Q: A helical tryptophan, flanked by charged and polar residues, stands out in this site on integrase. What meets it?

A: An antibody Fv, numbered sequentially along each chain. The structures are computed, as is every verdict on whether a mutation strengthens, weakens or maintains binding.

Q: Take this target: MGKVVTFRTTARRDESWAVVAFTGRGTRIASIYPTRAAAEADCEWRNRQVAAYRNFLERNEIAIPRHTIRPYRRADLPRAWRPLPALGFLHGQC

And this starting parent sequence: VH: EVQLQQSGAELVRPGASVKLSCTASGFTFTTYPMHWVKQRPEQGLEWIGRIFAIPGNTRYAPKFQDKATITADTSSNTAYLQLSSLTSEDTAVYYCTRDLYTLPITLDYWGQGTTLTVSS VL: DIQMTQTTSSLSASLGDRVTISCRASQDISMFLNWYQQKPDGTVKLLIYYASDLESGVPSRFSGSGSGTDYSLTISNLEQEDIATYFCQQGLKDTLTFGGGTKLEIK

The predicted pose of the binder on its target:
């Protein structure tokens, strides 16, 4: 799992702000927003959901996911992409 | 396909209790919180509360804290809404709905609704 | 709790019209707002999430806009199937609240 990721701090004109989930099986785009502030709010919210379920995750030996934000082109998302449920990484959700 | 199939209409007397059901299919039941919403014509849509089927934790709107009990059964993929001490104010259509579990909090699939009539 | 207000409770329009339905929040909800359509038979569907993003399968004649406390749903080129009641909902706070609904009728 790539725990350390370096991202740009500014978005290009064709970019939005993605929330990236880091799991024991890699990275996934969890959500995407036109503003940095919205992505930061979502990222913080997702980290709070994970914290609320910490005992469940540890009991089932599931790696604790982390979330961060990065610039990302919405056009690069798969056509069928949908926002990831806050605990969707547990069930292989796209 | 995602489906939420709700139990049939209920006619009950004041003071009784009722338990409404909502059976989910087409998705992993434990990934998504399930919500209940009440609709009376003069009051529109009112959020009652939600449950995470595992570990079973709930949250309720203050108005429903002492009226409603939400439970879930993972073996049958079914959420339940129990309403106690029924009065005429409880006459309404009740919807179950799936929470996408994203921000904004978004209710992306809705059951067909269950009509509850409370009359003497 | 965040109060959601739809001041217009019913609205009449003709086929082909452009219709705008308004929704106001009691505080800044930062575009964390959704729109739902309830058909006369009671069927409820998500139309728009995050103020302006269309749910899959929703016709492009539906659009959402707004920021802060003021939001709107626009239906261009009104069709018969659009007869419904439309609700806004804030998704910022855990205690969800809905607007009172706007019933759309065809003249």
């Amino acid at each position: 799992m790539g725990k350390v990721v370096t991202f740009r701090t500014t978005a290009r004109r064709d970019e939005s702000w993605a929330v990236v989930a880091f799991t024991g099986r890699g990275t996934r785009i969890a959500s995407i927003y036109p503003t940095r502030a919205a992505a930061e709010a979502d990222c913080e919210w997702r980290n709070r959901q994970v914290a609320a379920y910490r005992n469940f995750l540890e009991r089932n030996e599931i790696a604790i996911p982390r979330h961060t934000i990065r610039p990302y082109r919405r056009a690069d998302l798969p056509r069928a992409w949908r926002p990831l449920p806050a605990l969707g990484f547990l069930h292989g959700q796209c | 396909e995602v489906q939420l199939q709700q139990s049939g209409a209920e006619l009950v007397r004041p003071g009784a209790s009722v338990k409404l059901s909502c059976t989910a299919s087409g998705f992993t039941f434990t990934t998504y919180p399930m919500h209940w919403v009440k609709q009376r014509p003069e009051q529109g849509l009112e959020w009652i509360g939600r449950i995470f089927a595992i570990p079973g934790n709930t949250r309720y709107a203050p108005k429903f804290q002492d009226k409603a009990t939400i439970t879930a059964d993972t073996s049958s993929n079914t959420a339940y809404l129990q309403l106690s001490s029924l009065t005429s104010e409880d006459t309404a259509v009740y919807y179950c709905t799936r929470d996408l579990y994203t921000l904004p909090i978004t209710l992306d699939y809705w059951g067909q609704g269950t009509t509850l009539t409370v009359s003497s | 709790d965040i109060q959601m207000t739809q001041t217009t409770s019913s609205l009449s329009a003709s086929l082909g019209d452009r219709v705008t339905i308004s929704c106001r929040a009691s505080q800044d909800i930062s575009m964390f707002l959704n729109w739902y359509q309830q058909k006369p038979d009671g069927t409820v569907k998500l139309l728009i999430y995050y103020a302006s993003d269309l749910e899959s399968g929703v016709p492009s004649r539906f659009s959402g806009s707004g920021s802060g406390t003021d939001y709107s749903l626009t239906i261009s080129n009104l069709e018969q199937e659009d007869i419904a009641t439309y609700f806004c909902q804030q998704g910022l706070k855990d205690t969800l609240t809905f607007g009172g609904g706007t019933k759309l009728e065809i003249k």

What happens with VH F29->I, T31->K and L103->P?

A: Predicted affinity falls sharply, and the complex cannot be modelled reliably. In the parent, VH F29 has no lasting target contact and T31 touches target P85. VH L103, in CDR-H3, lies against target D42 and W45, with a backbone hydrogen bond to Y33. Proline may disrupt that arrangement, though its effect is not isolated.

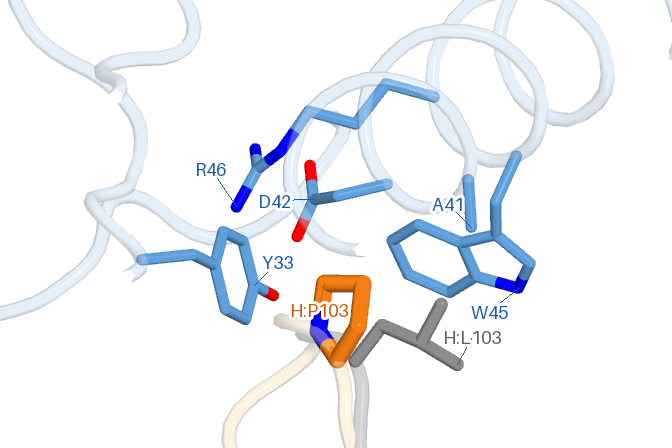
VH L103->P overlaid on the parent pose near target Y33, D42 and W45, with the old side chain gray, the new orange and the target blue. These views use one predicted model apiece and draw its polar contacts as dashes; the text counts only contacts that most of the models share.

Q: What about VH L100->N and T102->M with VL E55->W?

A: A large predicted loss, with an uncertain pose. Originally, VH L100 grazes target R82 and P85, VH T102 touches target P83, and VL E55 forms a salt bridge with target R82. Tryptophan cannot supply that charge, which may contribute.

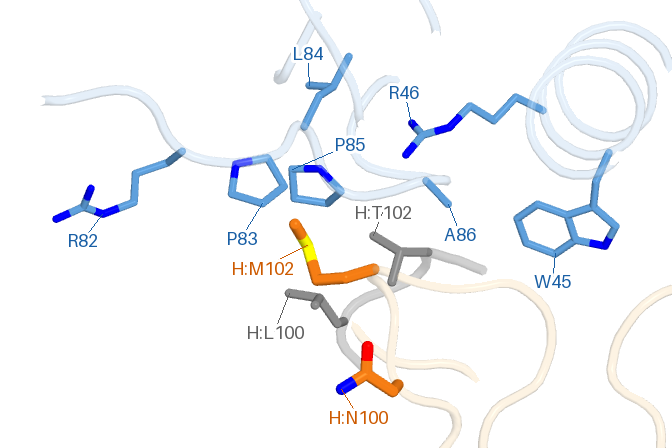
VH T102->M and L100->N near target R82, P83 and P85.

Q: And VH I54->L, in CDR-H2?

A: Predicted affinity is essentially unchanged, so the parent stays. Both hydrophobic isomers rest against target F56, which seems indifferent to where they branch.

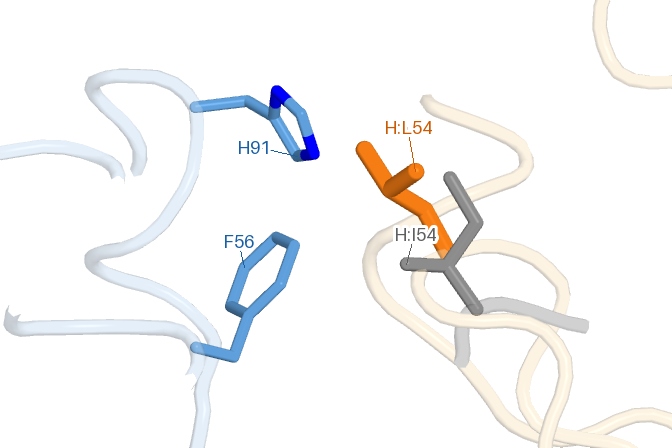
VH I54->L beside target F56 and H91.

Q: How do VH T102->K and L103->P fare?

A: The variant ranks far worse and has no dependable pose. The parent residues touch target P83 and W45, respectively. Lysine adds charge near target arginines and proline constrains the loop; either could be responsible.

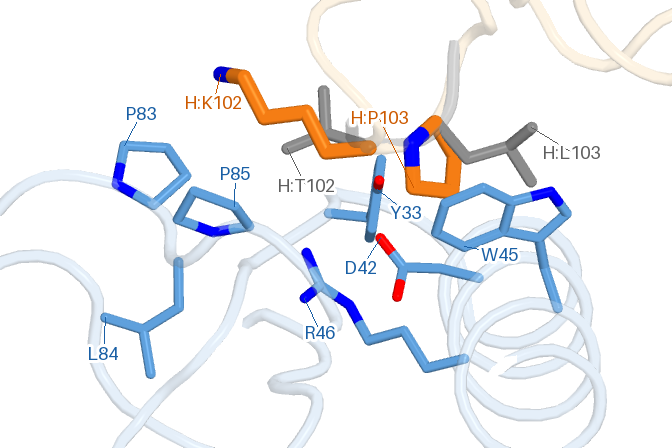
VH L103->P and T102->K near target W45, R46 and P83.

Q: What of VH Y32->E, L100->G and T102->K?

A: This is a much poorer predicted binder, with uncertain placement. In the parent, these residues meet the target loop from R82 to P85, with VH Y32 against P85. Two charges and a glycine plausibly suit those prolines poorly.

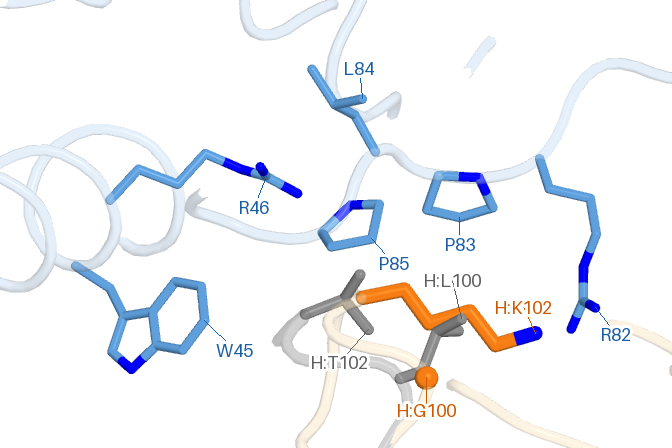
VH T102->K and L100->G overlaid on the parent pose near target R82, P83 and P85.

Q: What follows from VH P55->F and I105->Y?

A: Predicted affinity rises, and this becomes the parent sequence. VH P55 touches only target Y53, whereas phenylalanine also reaches F56 and L87. VH I105 makes no lasting contact, whereas tyrosine meets target W45. Both rings probably cover more hydrophobic surface, though neither is tested alone. The pose also shifts: VH T31 and Y32 leave target P85 for the L90–H91 region, and VH L103 loses its hydrogen bond.

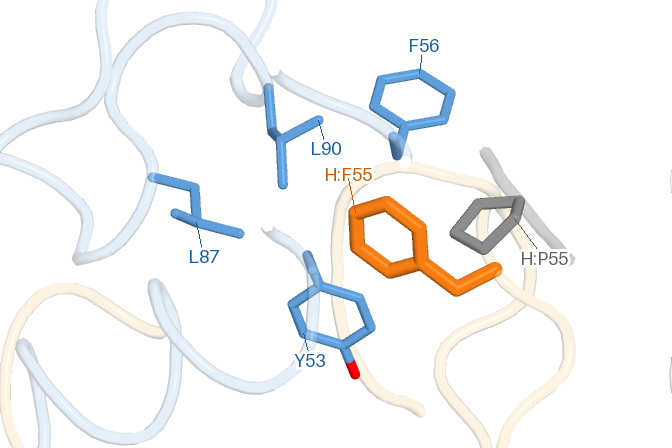
VH P55->F among target Y53, F56 and L87.

Q: And VH F55->V with P104->G?

A: The pair is predicted to bind far worse, without a trustworthy pose. Valine has less reach than the ring spanning target Y53, F56 and L87, and glycine may loosen the loop where VH P104 meets target W45.

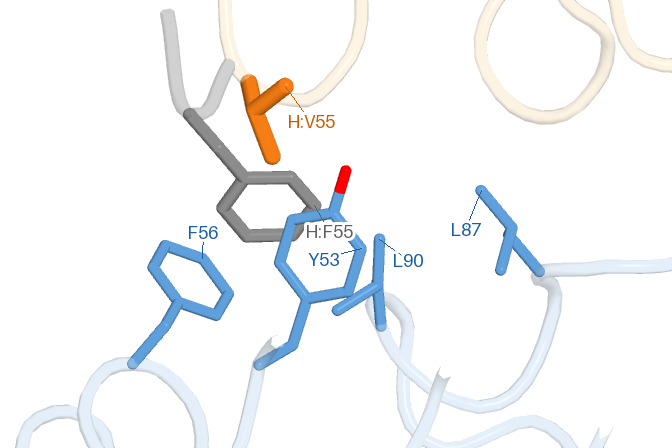
VH F55->V among target Y53, F56 and L87.

Q: What about VH Y101->I and Y105->M with VL F32->I?

A: Predicted affinity drops steeply, and the pose is unresolved. In the parent, VH Y101 touches target W45, Q49, A86 and L90, hydrogen-bonding to Q49 and the A86 backbone. VH Y105 meets target W45, and VL F32 covers target Y33, A38 and A41. Aliphatic replacements may fit these surfaces poorly, but blame cannot be apportioned.

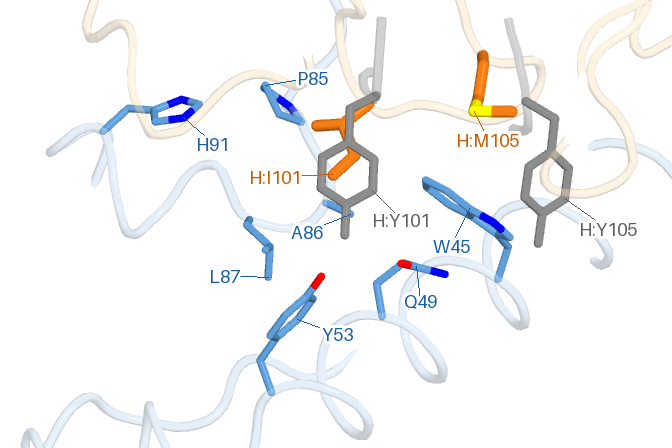
VH Y101->I and Y105->M near target W45, Q49 and A86.

Q: How does VH F52->I fare?

A: It ranks about level, and the parent stays. Phenylalanine contacts target Y53 and L90, while isoleucine only brushes Q49 and L87. VH N57 also loses its hydrogen bond to target Y53. The contacts do not explain why this costs so little.

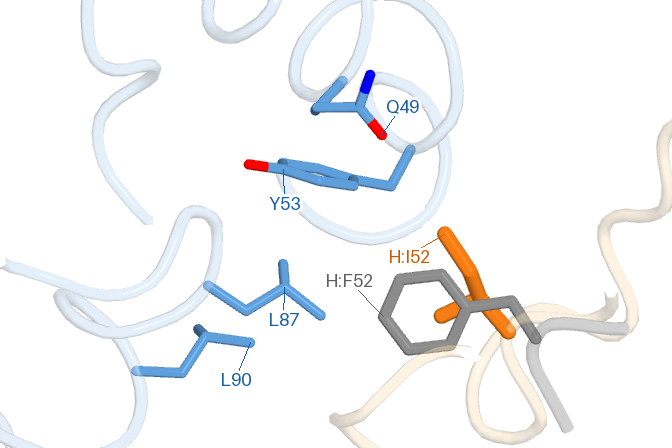
VH F52->I near target Q49, Y53, L87 and L90.

Q: And VH F52->L?

A: Predicted affinity holds steady, so phenylalanine remains. Leucine keeps target Y53 but gives up L90, and VH T31 and Y32 lose contacts with target L90 and H91. With isoleucine also tolerated, a ring seems optional here.

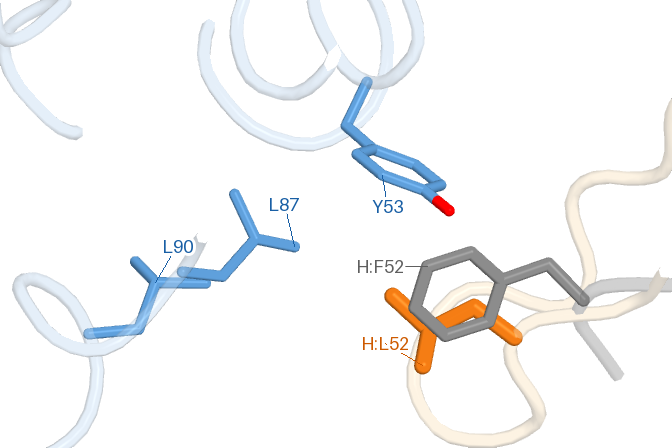
VH F52->L near target Y53, L87 and L90.

Q: What does VH N57->D do?

A: It brings a predicted gain and is carried forward. Both residues touch and hydrogen-bond to target Y53, while VH F55 now also reaches target F89. The carboxylate may accept a stronger hydrogen bond from the tyrosine hydroxyl.

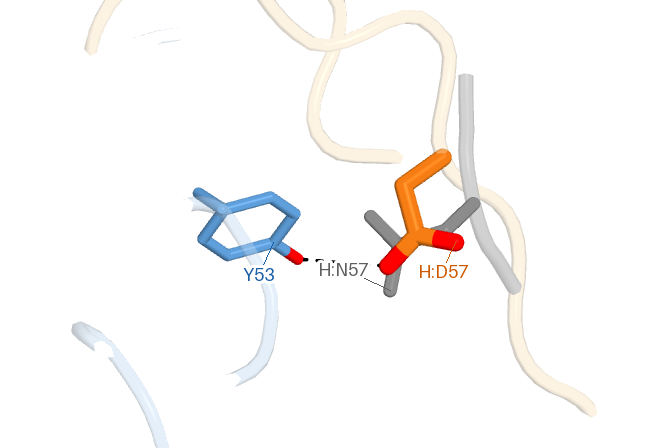
VH N57->D beside target Y53.

Q: What about VH T31->S and I54->L with VL M31->G?

A: This is a better predicted binder and becomes the parent sequence. VH S31 keeps target L90 but loses the backbone hydrogen bond to H91. VH L54 keeps target F56 and F89 but drops L90. Neither residue at VL 31 makes lasting contact. Elsewhere, VH P104 gains target D42 and VH F55 loses target F89. These contacts offer no clear explanation, and VH I54->L alone was neutral in an earlier parent.

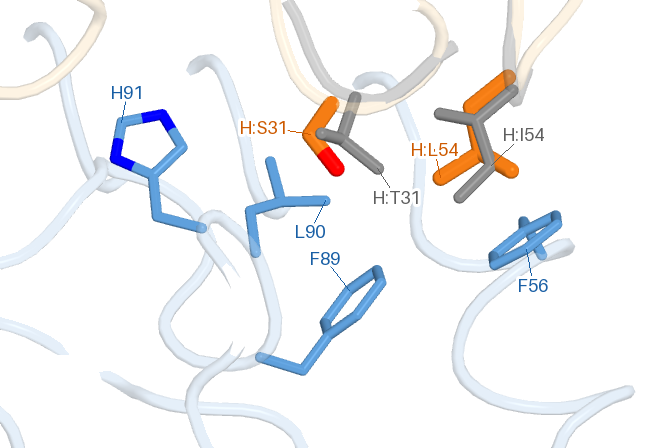
VH I54->L and T31->S near target F56, F89, L90 and H91.

Q: And VH F55->R with VL F32->T?

A: The result is a large predicted loss, with no reliable placement. Arginine brings charge where VH F55 meets target Y53, F56 and L87. Threonine is probably too small to cover target Y33, A38 and A41 as VL F32 does. Either could matter.

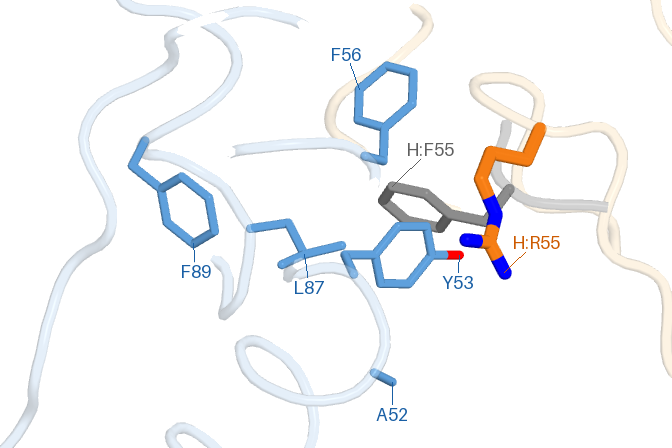
VH F55->R near target Y53, F56 and L87.

Q: What happens with VH Y32->S, in CDR-H1?

A: It ranks worse. Tyrosine rests against target H91, while serine makes no lasting contact, apparently lacking the reach. VH F52 gains target L87, but VH L54 loses target F89 and VH Y101 loses target L90.

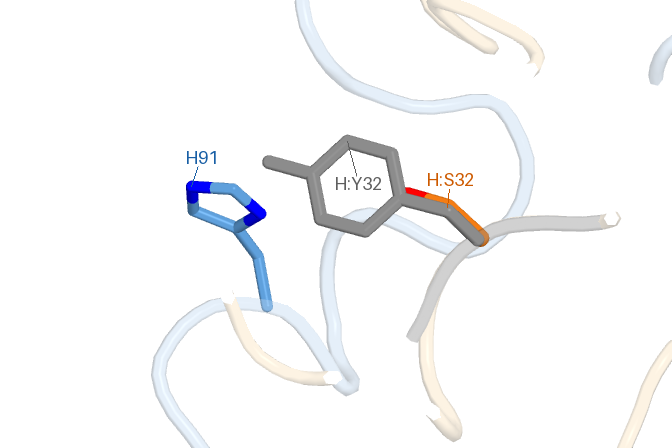
VH Y32->S beside target H91.

Q: How do VH S31->T and Y101->N fare?

A: Predicted affinity falls. Threonine keeps target L90 and adds a hydrogen bond to H91. Asparagine bonds to the target backbone at A86 and L87, but loses tyrosine's hydrogen bond to Q49 and its packing against W45, Q49, L87 and L90. Neighboring contacts also lapse. The missing ring is the likelier cause, though it is not isolated.

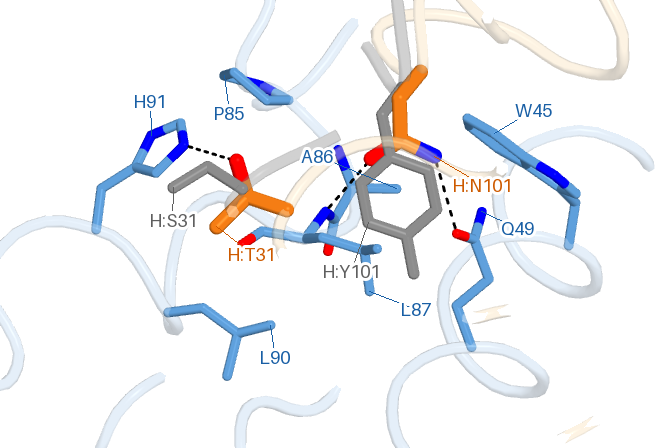
VH Y101->N and S31->T near target W45, Q49, A86 and H91.

Q: And VH F55->V, T102->Y and P104->A?

A: The variant is predicted to bind much worse, and its pose is uncertain. Valine again shortens VH 55. Tyrosine may crowd the space where VH T102 touches target P83, L84 and P85 and forms a backbone hydrogen bond with R46. Alanine removes the proline ring lying against target D42 and W45.

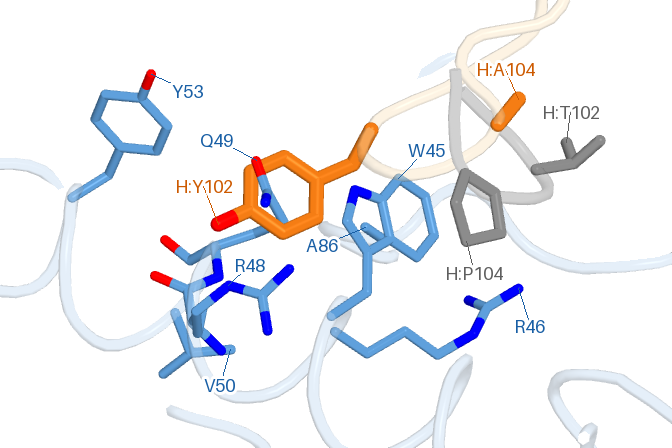
VH T102->Y and P104->A overlaid on the parent pose near target W45 and R46.

Q: Which design ranks best overall?

A: The one carrying VH T31->S, I54->L, P55->F, N57->D and I105->Y with VL M31->G. It ranks far better than the start, with a confidently predicted interface.

Its sequence is: VH: EVQLQQSGAELVRPGASVKLSCTASGFTFTSYPMHWVKQRPEQGLEWIGRIFALFGDTRYAPKFQDKATITADTSSNTAYLQLSSLTSEDTAVYYCTRDLYTLPYTLDYWGQGTTLTVSS VL: DIQMTQTTSSLSASLGDRVTISCRASQDISGFLNWYQQKPDGTVKLLIYYASDLESGVPSRFSGSGSGTDYSLTISNLEQEDIATYFCQQGLKDTLTFGGGTKLEIK

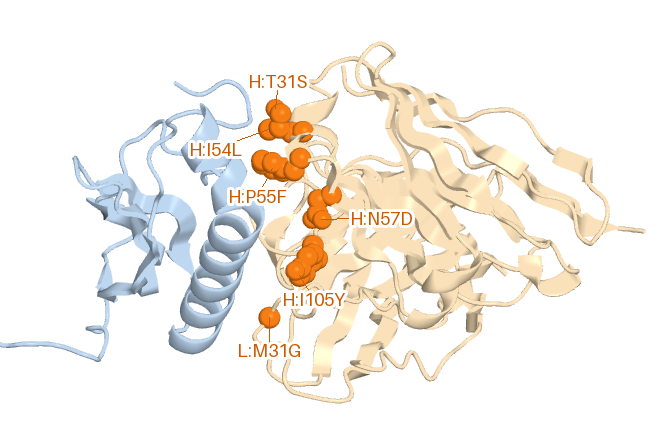
The final complex, with the target pale blue, the binder pale orange and side chains differing from the start as orange spheres.

Q: What does this target want from a binder?

A: The predictions favor rings around target W45, supplied by VH Y101, P104 and Y105, with Y101 also hydrogen-bonding to target Q49 and A86. They favor an aromatic at VH 55 across target Y53, F56 and L87, aspartate at VH 57 for target Y53, and tyrosine at VH 32 against target H91. The best design also retains compact VH T102 beside the target's P83–P85 loop and VL F32 against target Y33. VH 52 and 54 tolerate the hydrophobic swaps tried.

The predictions disfavor shrinking VH Y32 to serine. They also argue against replacing VH F55, Y101, P104 or VL F32, enlarging VH T102, or putting proline at VH 103, although that evidence comes only from combined mutations.